The target was an endonuclease domain-containing protein from Blastococcus.

Target sequence: MPVTSALRTAWDVAALESLGTAVSALDAMVRAGSVDQAALDSMVRSGAGRWGVTRVRRAVGLIDPRAASPPESRVRVALVMAGLQPVLQYEIETHEGLVHVDLAFPEARLAVEYEGAYHFEEDQIVRDDARYARLRRAGWTVIRLSAADLRDLDAVVARIRAALA

Starting nanobody, numbered sequentially along the chain: QVQLQESGGGLVQAGGSLRLSCAASGRISLNTIMGWYRQAPGKERELVATILSFGGTNYADSVRGRFTIARDNAKNTVYLQMNSLNPEDTAVYYCNARPVYASPRTTYDYWGQGTQVTVSS

A model of the two together, with the target as the first chain:
Amino acid sequence: MPVTSALRTAWDVAALESLGTAVSALDAMVRAGSVDQAALDSMVRSGAGRWGVTRVRRAVGLIDPRAASPPESRVRVALVMAGLQPVLQYEIETHEGLVHVDLAFPEARLAVEYEGAYHFEEDQIVRDDARYARLRRAGWTVIRLSAADLRDLDAVVARIRAALA
Amino acid sequence: QVQLQESGGGLVQAGGSLRLSCAASGRISLNTIMGWYRQAPGKERELVATILSFGGTNYADSVRGRFTIARDNAKNTVYLQMNSLNPEDTAVYYCNARPVYASPRTTYDYWGQGTQVTVSS
Repeated sequence: MPVTSALRTAWDVAALESLGTAVSALDAMVRAGSVDQAALDSMVRSGAGRWGVTRVRRAVGLIDPRAASPPESRVRVALVMAGLQPVLQYEIETHEGLVHVDLAFPEARLAVEYEGAYHFEEDQIVRDDARYARLRRAGWTVIRLSAADLRDLDAVVARIRAALA
Repeated sequence: QVQLQESGGGLVQAGGSLRLSCAASGRISLNTIMGWYRQAPGKERELVATILSFGGTNYADSVRGRFTIARDNAKNTVYLQMNSLNPEDTAVYYCNARPVYASPRTTYDYWGQGTQVTVSS
């Protein structure tokens, strides 16, 4: 079967980039429709013995195109590699309505949110604080991660693991 | 549609070993986690072990060091080697396959029918 340029790009990225970067790129490609999960699985299975296949298999085994951004992909990959099982795109029912969170551990009532540097308005800060207050009133713990936090994903995992204890 | 079939259960004396197998009837996507759960009489089903397609594993504390999970992606099969068994390990053991990232709306969380493991003193 001929390999499309999209599938070749997916292999190269997955084989050559760090795990978090590779998964983020694959998530984006699947989300955009350039490749699909079945094509990636077939490529890995038929690629036994091919250079990079161990790295490609690992990255393909961790994709989920529901991730909204590369930081979210990196955090979720770190959590899975540490043996944790985050729930993606979870909706929390509160008496004040539904609240959507990107990462959750529902049995522990823990939400994990990435707050990038794209906050640039006072109104957005106020809306975020109100949202987190609603989650806390509903009995949820919220861990808010910054870009600086992502420089040490091991520390991020440790914070989350401590909150799950 | 995927079906999971467990085998390898049975009766064993305390201190003994058993090896469980779970074969899937169709291909399992590589972003699927496979694993074993167990349910003792009168108790809720509990996690025993999970394994990712590339070999990352997780174990319940009660079985860590005694049980080993393994996965053969080419055969769509997962194995559970159970050593140093004690009567507390007596349960129905269920094979499970589901997306690596759980979702409230997932439609392919697959379960086997279970295989009985009985450990006598």

All structures and binding outcomes here were computed, and none was measured in an experiment.

## Trial 1: Positions 30, 53 and 98

The binder with Leu30 to Tyr, Ser53 to Arg and Arg98 to Tyr was predicted to fall far short of the starting design, which served as the reference until a variant surpassed it. Leu30 had rested against target Asp41, Val44 and Val60, Ser53 had grazed target Arg57 and Gly61, and Arg98 had hydrogen-bonded to target Gln85. The variant could not be placed reliably. Crowding at positions 30 and 53 was plausible, but no single edit could be blamed.

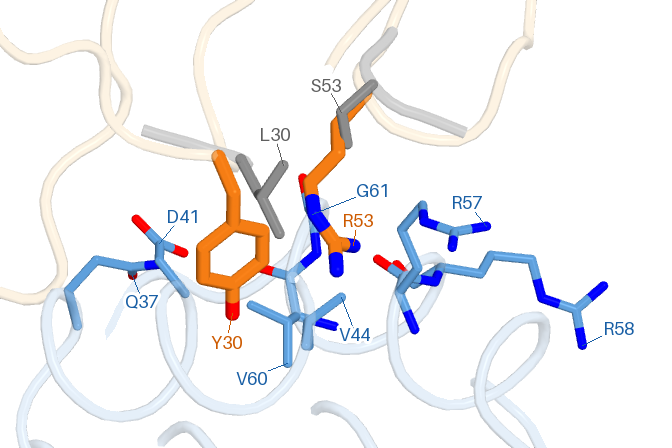
Leu30 to Tyr and Ser53 to Arg on the reference pose, with old side chains gray, new ones orange and target residues, including Val44, Arg57 and Val60, blue. In every panel, a dashed line is a polar contact in that particular model; a bond that most other predictions lack is treated as absent in the text.

## Trial 2: Positions 30, 54 and 58

Carrying Leu30 to Phe, Phe54 to Tyr and Asn58 to Glu, the binder formed a much weaker predicted interaction than the reference. Phe54 had lain against target Arg58, Gly61, Leu62 and Met81, a largely nonpolar patch that might resist a hydroxyl, and position 30 had again received a bulky ring. Without a dependable model of the complex, both explanations remained conjecture.

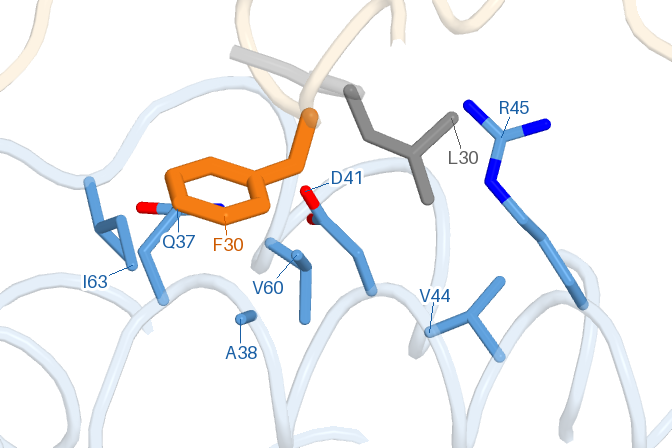
Leu30 to Phe on the reference pose, near target Asp41, Val44 and Val60.

## Trial 3: Positions 29, 31 and 52

With Ser29 to Asp, Asn31 to Ile and Leu52 to Pro, the binder was expected to hold the target far more loosely. No clear binding geometry emerged, though each edit had a possible cost. Aspartate brought a negative charge toward target Asp41, isoleucine could not reproduce the hydrogen bonds from Asn31 to target Gln37 and the Ile63 backbone, and proline constrained a position that had touched target Val80.

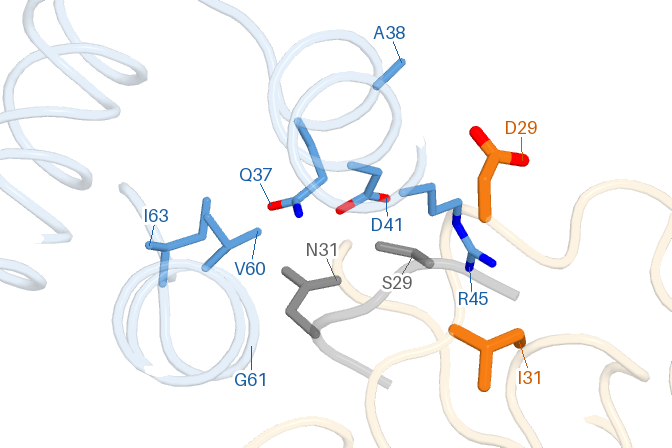
Asn31 to Ile and Ser29 to Asp on the reference pose, near target Gln37, Asp41 and Ile63.

## Trial 4: Positions 31, 54 and 101

Modelled binding after Asn31 to Gln, Phe54 to Tyr and Tyr101 to Met moved sharply downward. Tyr101 had sat among target Leu62, Asp64, Arg76, Val80 and Leu88, and methionine replaced its flat ring with a flexible chain. Glutamine kept the amide of Asn31 but perhaps carried it past its partners. The new arrangement was uncertain, and the effects could not be separated.

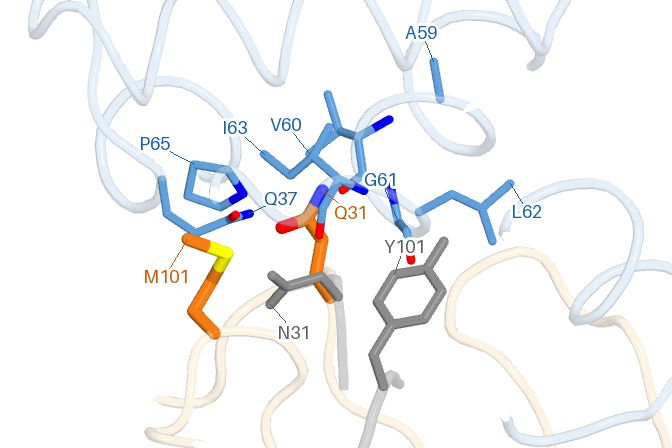
Tyr101 to Met and Asn31 to Gln on the reference pose, near target Gln37, Leu62 and Ile63.

## Trial 5: Positions 30, 52 and 57

The binder with Leu30 to Phe, Leu52 to Asn and Thr57 to Glu greatly underperformed the reference in the prediction. Thr57 had made no lasting contact, whereas both leucines had met target valines. Enlarging one and making the other polar may have spoiled those nonpolar contacts, although no trustworthy structure was available to show it.

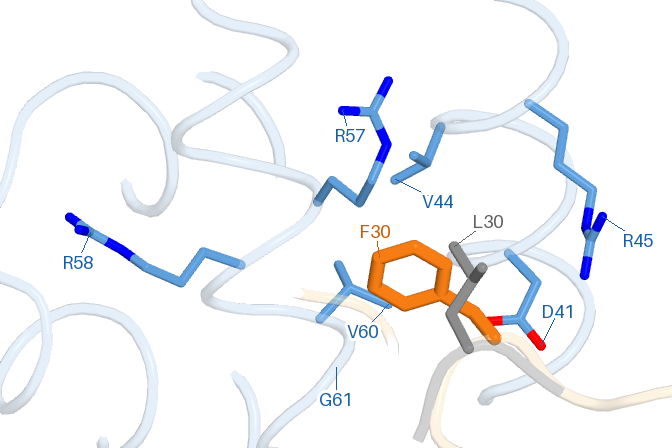
Leu30 to Phe on the reference pose, beside target Val44, Arg45 and Val60.

## Trial 6: Position 53

Carrying only Ser53 to Ala, the binder made a far weaker computed interaction than the reference. Serine had merely brushed target Arg57 and Gly61, yet removing its hydroxyl left the complex poorly defined. The contacts did not explain so large a loss; the hydroxyl might have helped shape the binder's CDR2 loop.

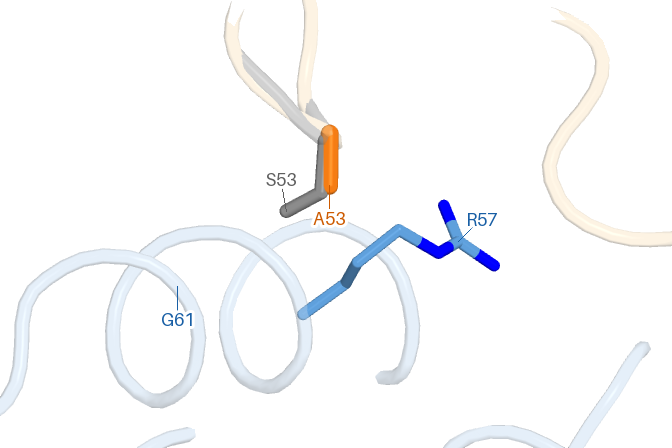
Ser53 to Ala on the reference pose, near target Arg57 and Gly61.

## Trial 7: Position 58

With Asn58 to Asp, the binder was predicted to bind much more loosely. The edit added a negative charge with little change in shape, and no convincing placement resulted. Asparagine's only contact, a faint one with target Gly83, did not account for this sensitivity.

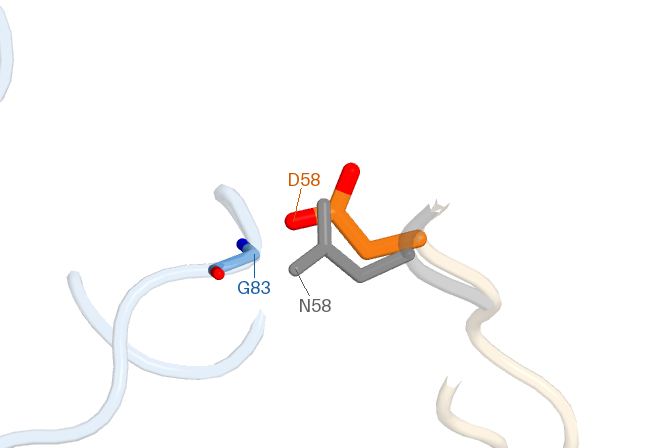
Asn58 to Asp on the reference pose, near target Gly83.

## Trial 8: Position 29

After Ser29 to Phe, modelled binding dropped far below the reference. A small side chain that had hydrogen-bonded to target Asp41 became a large nonpolar ring, and the binder's position grew uncertain. Together with the earlier aspartate variant, this suggested that a small, neutral residue suited the site.

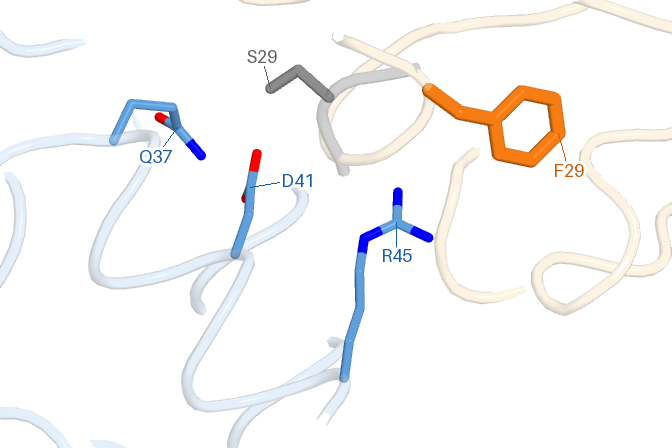
Ser29 to Phe on the reference pose, near target Gln37, Asp41 and Arg45.

## Trial 9: Position 31

The binder with Asn31 to Pro trailed the reference by a wide predicted margin. Proline had no side-chain amide to offer target Gln37 or the Ile63 backbone, and the complex could not be modelled with confidence. Since the isoleucine and glutamine variants had also lost, both the polarity and the length of asparagine probably mattered.

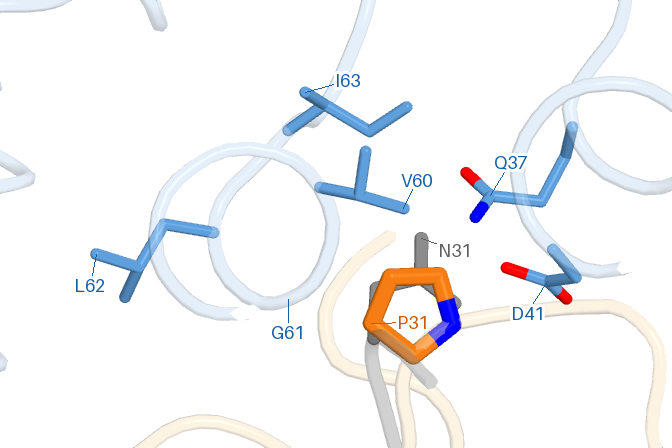
Asn31 to Pro on the reference pose, near target Gln37, Gly61 and Ile63.

## Trial 10: Positions 98, 101 and 103

Carrying Arg98 to Gly, Tyr101 to Phe and Ser103 to Tyr, the binder formed a much stronger predicted interaction and became the reference. Phe101 gave up hydrogen bonds to target Arg76 and the Leu62 backbone, but kept the ring's packing partners and added target Val77. Tyr103 exchanged serine's hydrogen bond to target Arg66 for broad contact with Asp64, Arg66, Leu88 and Gln89.

Gly98 lost the bond to target Gln85, and binder Ser29 lost its bond to target Asp41, so neither bond was indispensable. Wider packing by the CDR3 loop apparently outweighed these losses, though the credit belonged to the edits jointly.

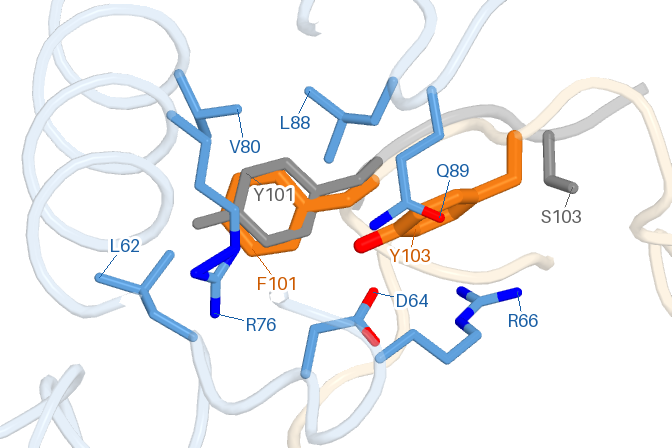
Tyr101 to Phe and Ser103 to Tyr, among target Leu62, Asp64, Arg66, Val80 and Leu88.

## Trial 11: Positions 28, 101 and 104

With Ile28 to Phe, Phe101 to Met and Pro104 to Asp, the binder was expected to bind more loosely than the new reference. Position 28 kept its backbone bond to target Arg45. Met101 reached target Pro86 and Arg66 but left Leu62 and Val77. Asp104 gained bonds to the target backbone, but lost proline's packing against target Val87 and Gln89 and approached the like charge of target Glu91. Poorer nonpolar fit and repulsion may both have contributed.

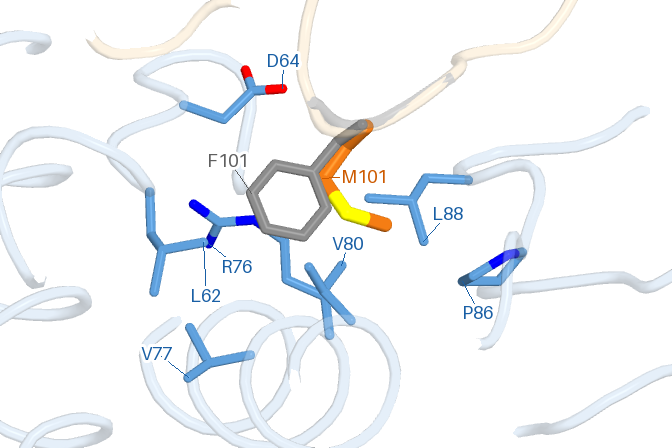
Phe101 to Met, among target Leu62, Val77, Val80 and Pro86.

## Trial 12: Position 56

Modelled binding after Gly56 to Tyr moved upward, and the edit was carried into the reference. Glycine had offered no stable contact, whereas tyrosine lay against target Met81 and hydrogen-bonded to its backbone. A ring with a polar tip could serve both roles, which seemingly repaid the loss of binder Val100's packing against target Val80 and binder Arg105's salt bridge to target Glu91.

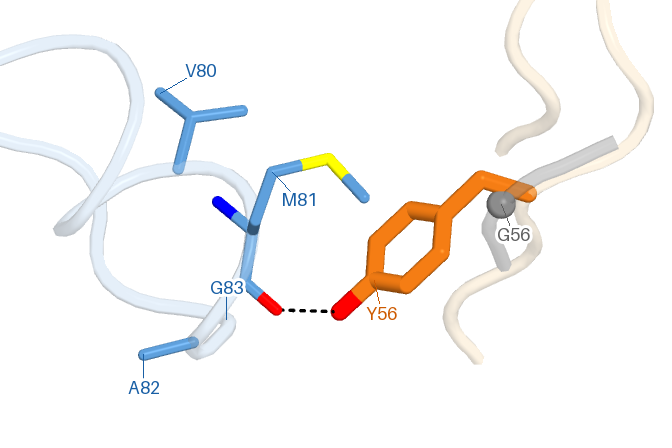
Gly56 to Tyr, beside target Val80, Met81, Ala82 and Gly83.

## Trial 13: Position 100

The binder with Val100 to Asn was predicted to underperform the reference severely. Valine had lightly touched target Gly61, Leu62 and Val80, while asparagine skimmed the charged Asp64 and Arg66 instead. Binder Asn31 gained packing against target Gln37, but binder Leu30, Asn73 and Phe101 lost contacts with target Val60, Arg45 and Val77, respectively. Valine may therefore have helped seat the whole binder despite its slight direct contact.

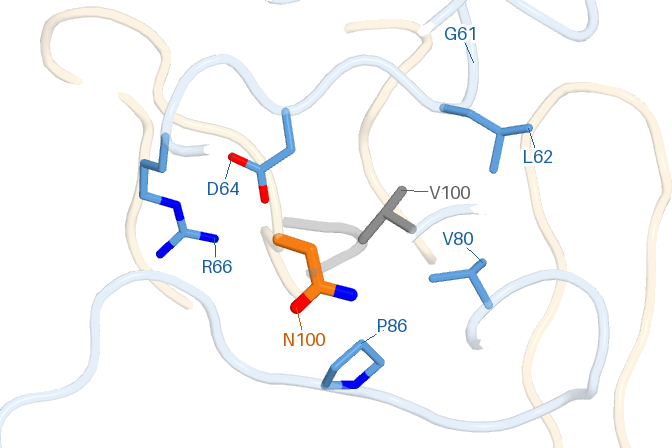
Val100 to Asn, near target Leu62, Asp64, Arg66 and Val80.

## Trial 14: Position 54

Carrying Phe54 to Tyr alone, the binder formed a far weaker modelled interaction than the reference. Phenylalanine had nestled among target Arg57, Arg58, Gly61, Leu62 and Met81, and one added hydroxyl left no credible bound arrangement. The site probably lacked room or a hydrogen-bond partner for that group. The same edit may have hurt trials 2 and 4.

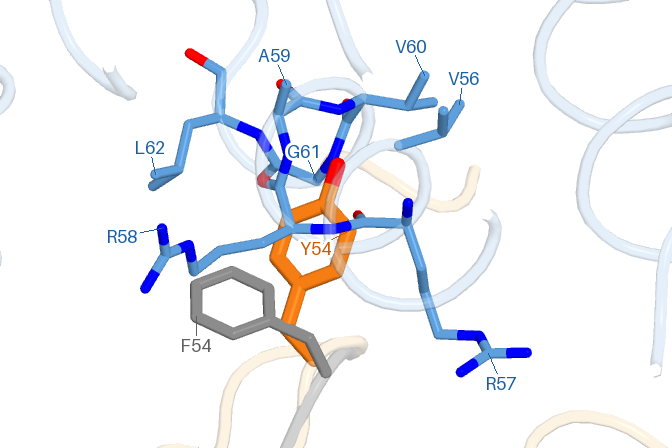
Phe54 to Tyr on the reference pose, near target Arg57, Arg58, Gly61 and Leu62.

## Trial 15: Position 103

With Tyr103 to Gln, the binder held the target more loosely in the prediction. Glutamine hydrogen-bonded to target Arg66 and still touched Gln89, but no longer covered Asp64 or Leu88. Binder Phe101 also traded target Leu62 and Val77 for Pro86 and a backbone bond to Arg66. The tyrosine ring thus seemed both to supply surface and to keep its neighbor in place.

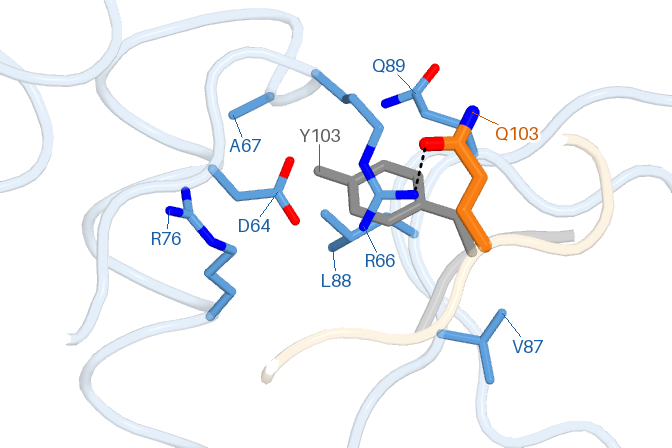
Tyr103 to Gln, among target Asp64, Arg66, Leu88 and Gln89.

## Trial 16: Positions 54, 103 and 104

After Phe54 to Tyr, Tyr103 to Phe and Pro104 to Leu, computed binding fell steeply relative to the reference. Position 103 lost its hydroxyl, and position 104 lost the rigid ring that had met target Val87, Gln89 and Tyr90. The new contacts could not be established. Because Phe54 to Tyr had caused a large loss by itself, the trial said little about the other edits.

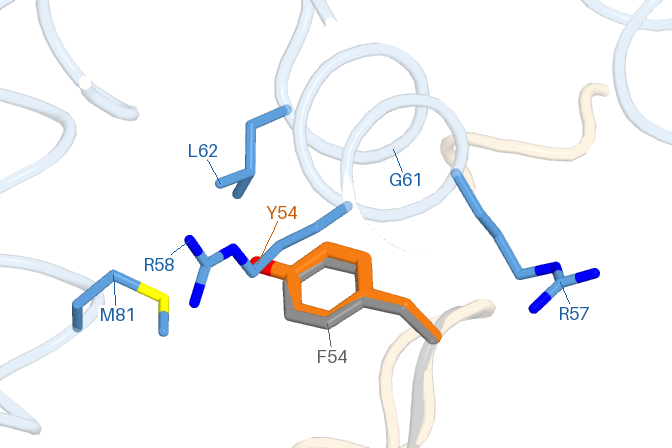
Phe54 to Tyr on the reference pose, beside target Arg58, Leu62 and Met81.

## Trial 17: Positions 27, 106 and 109

The binder with Arg27 to Trp, Thr106 to Gln and Asp109 to Asn was predicted to outbind the reference, and replaced it. Arg27 had pressed its positive charge close to target Arg45, whereas neutral tryptophan lay along Ala38 and Asp41 of the target helix. Binder Phe101 and Arg105 gained backbone bonds to target Arg66, though Phe101 parted from target Leu88. Positions 106 and 109 made no persistent contact before or after. Relief of repulsion at position 27 was a reasonable explanation, but that edit was not tested alone.

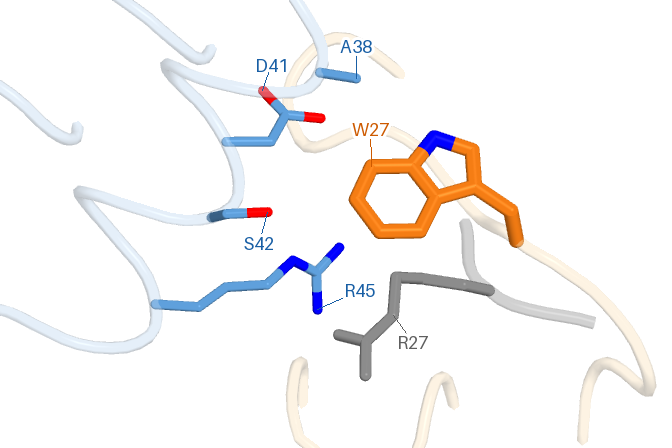
Arg27 to Trp, beside target Ala38, Asp41 and Arg45.

## Trial 18: Position 103 again

Carrying Tyr103 to Gln, the updated binder formed a much weaker predicted interaction than the reference. Here tyrosine had hydrogen-bonded to target Glu72 as well as covering Asp64, Arg66, Leu88 and Gln89; glutamine engaged only Arg66. Binder Phe101 swapped target Val77 for Leu88, and binder Arg105 lost its backbone bond to target Arg66. The edit cost more than in trial 15, perhaps because more contacts now depended on the tyrosine.

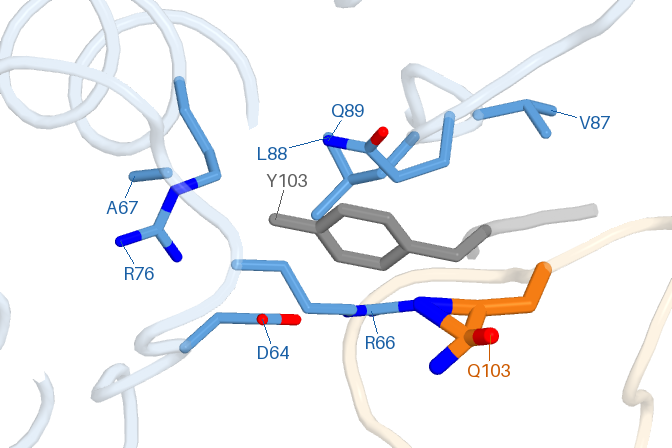
Tyr103 to Gln, near target Asp64, Arg66, Leu88 and Gln89.

## What the predictions favored

The best design came from trial 17 and was predicted to bind far better than the start. It carried Arg27 to Trp, Gly56 to Tyr, Arg98 to Gly, Tyr101 to Phe, Ser103 to Tyr, Thr106 to Gln and Asp109 to Asn.

Final sequence: QVQLQESGGGLVQAGGSLRLSCAASGWISLNTIMGWYRQAPGKERELVATILSFGYTNYADSVRGRFTIARDNAKNTVYLQMNSLNPEDTAVYYCNAGPVFAYPRQTYNYWGQGTQVTVSS

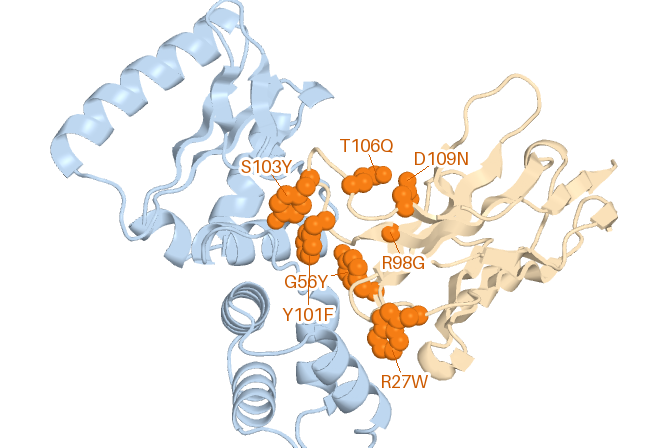
The final complex, with the target pale blue, the binder pale orange and side chains that differ from the start as orange spheres.

The predictions favored aromatic side chains matched to their surroundings. Phenylalanine suited binder position 54, against target Leu62 and Met81, and position 101, against target Leu62, Val77 and Val80. Tyrosine suited sites that offered both packing and a polar partner: position 56 by target Met81, and position 103 by target Arg66, Glu72 and Leu88. In the binder's CDR1 loop, the preferred residues were a small Ser29, an aliphatic Leu30, a hydrogen-bonding Asn31 and, less certainly, an uncharged Trp27.

The predictions argued against a hydroxyl at binder position 54, glutamine at 103, a bulky ring at 29 and proline at 31. Evidence from combined edits also discouraged rings at 30, methionine at 101 and like charges near target Asp41, Arg45 or Glu91. Binder Ser53, Asn58 and Val100 were best retained: although they scarcely met the target, a single edit at each sharply reduced predicted binding.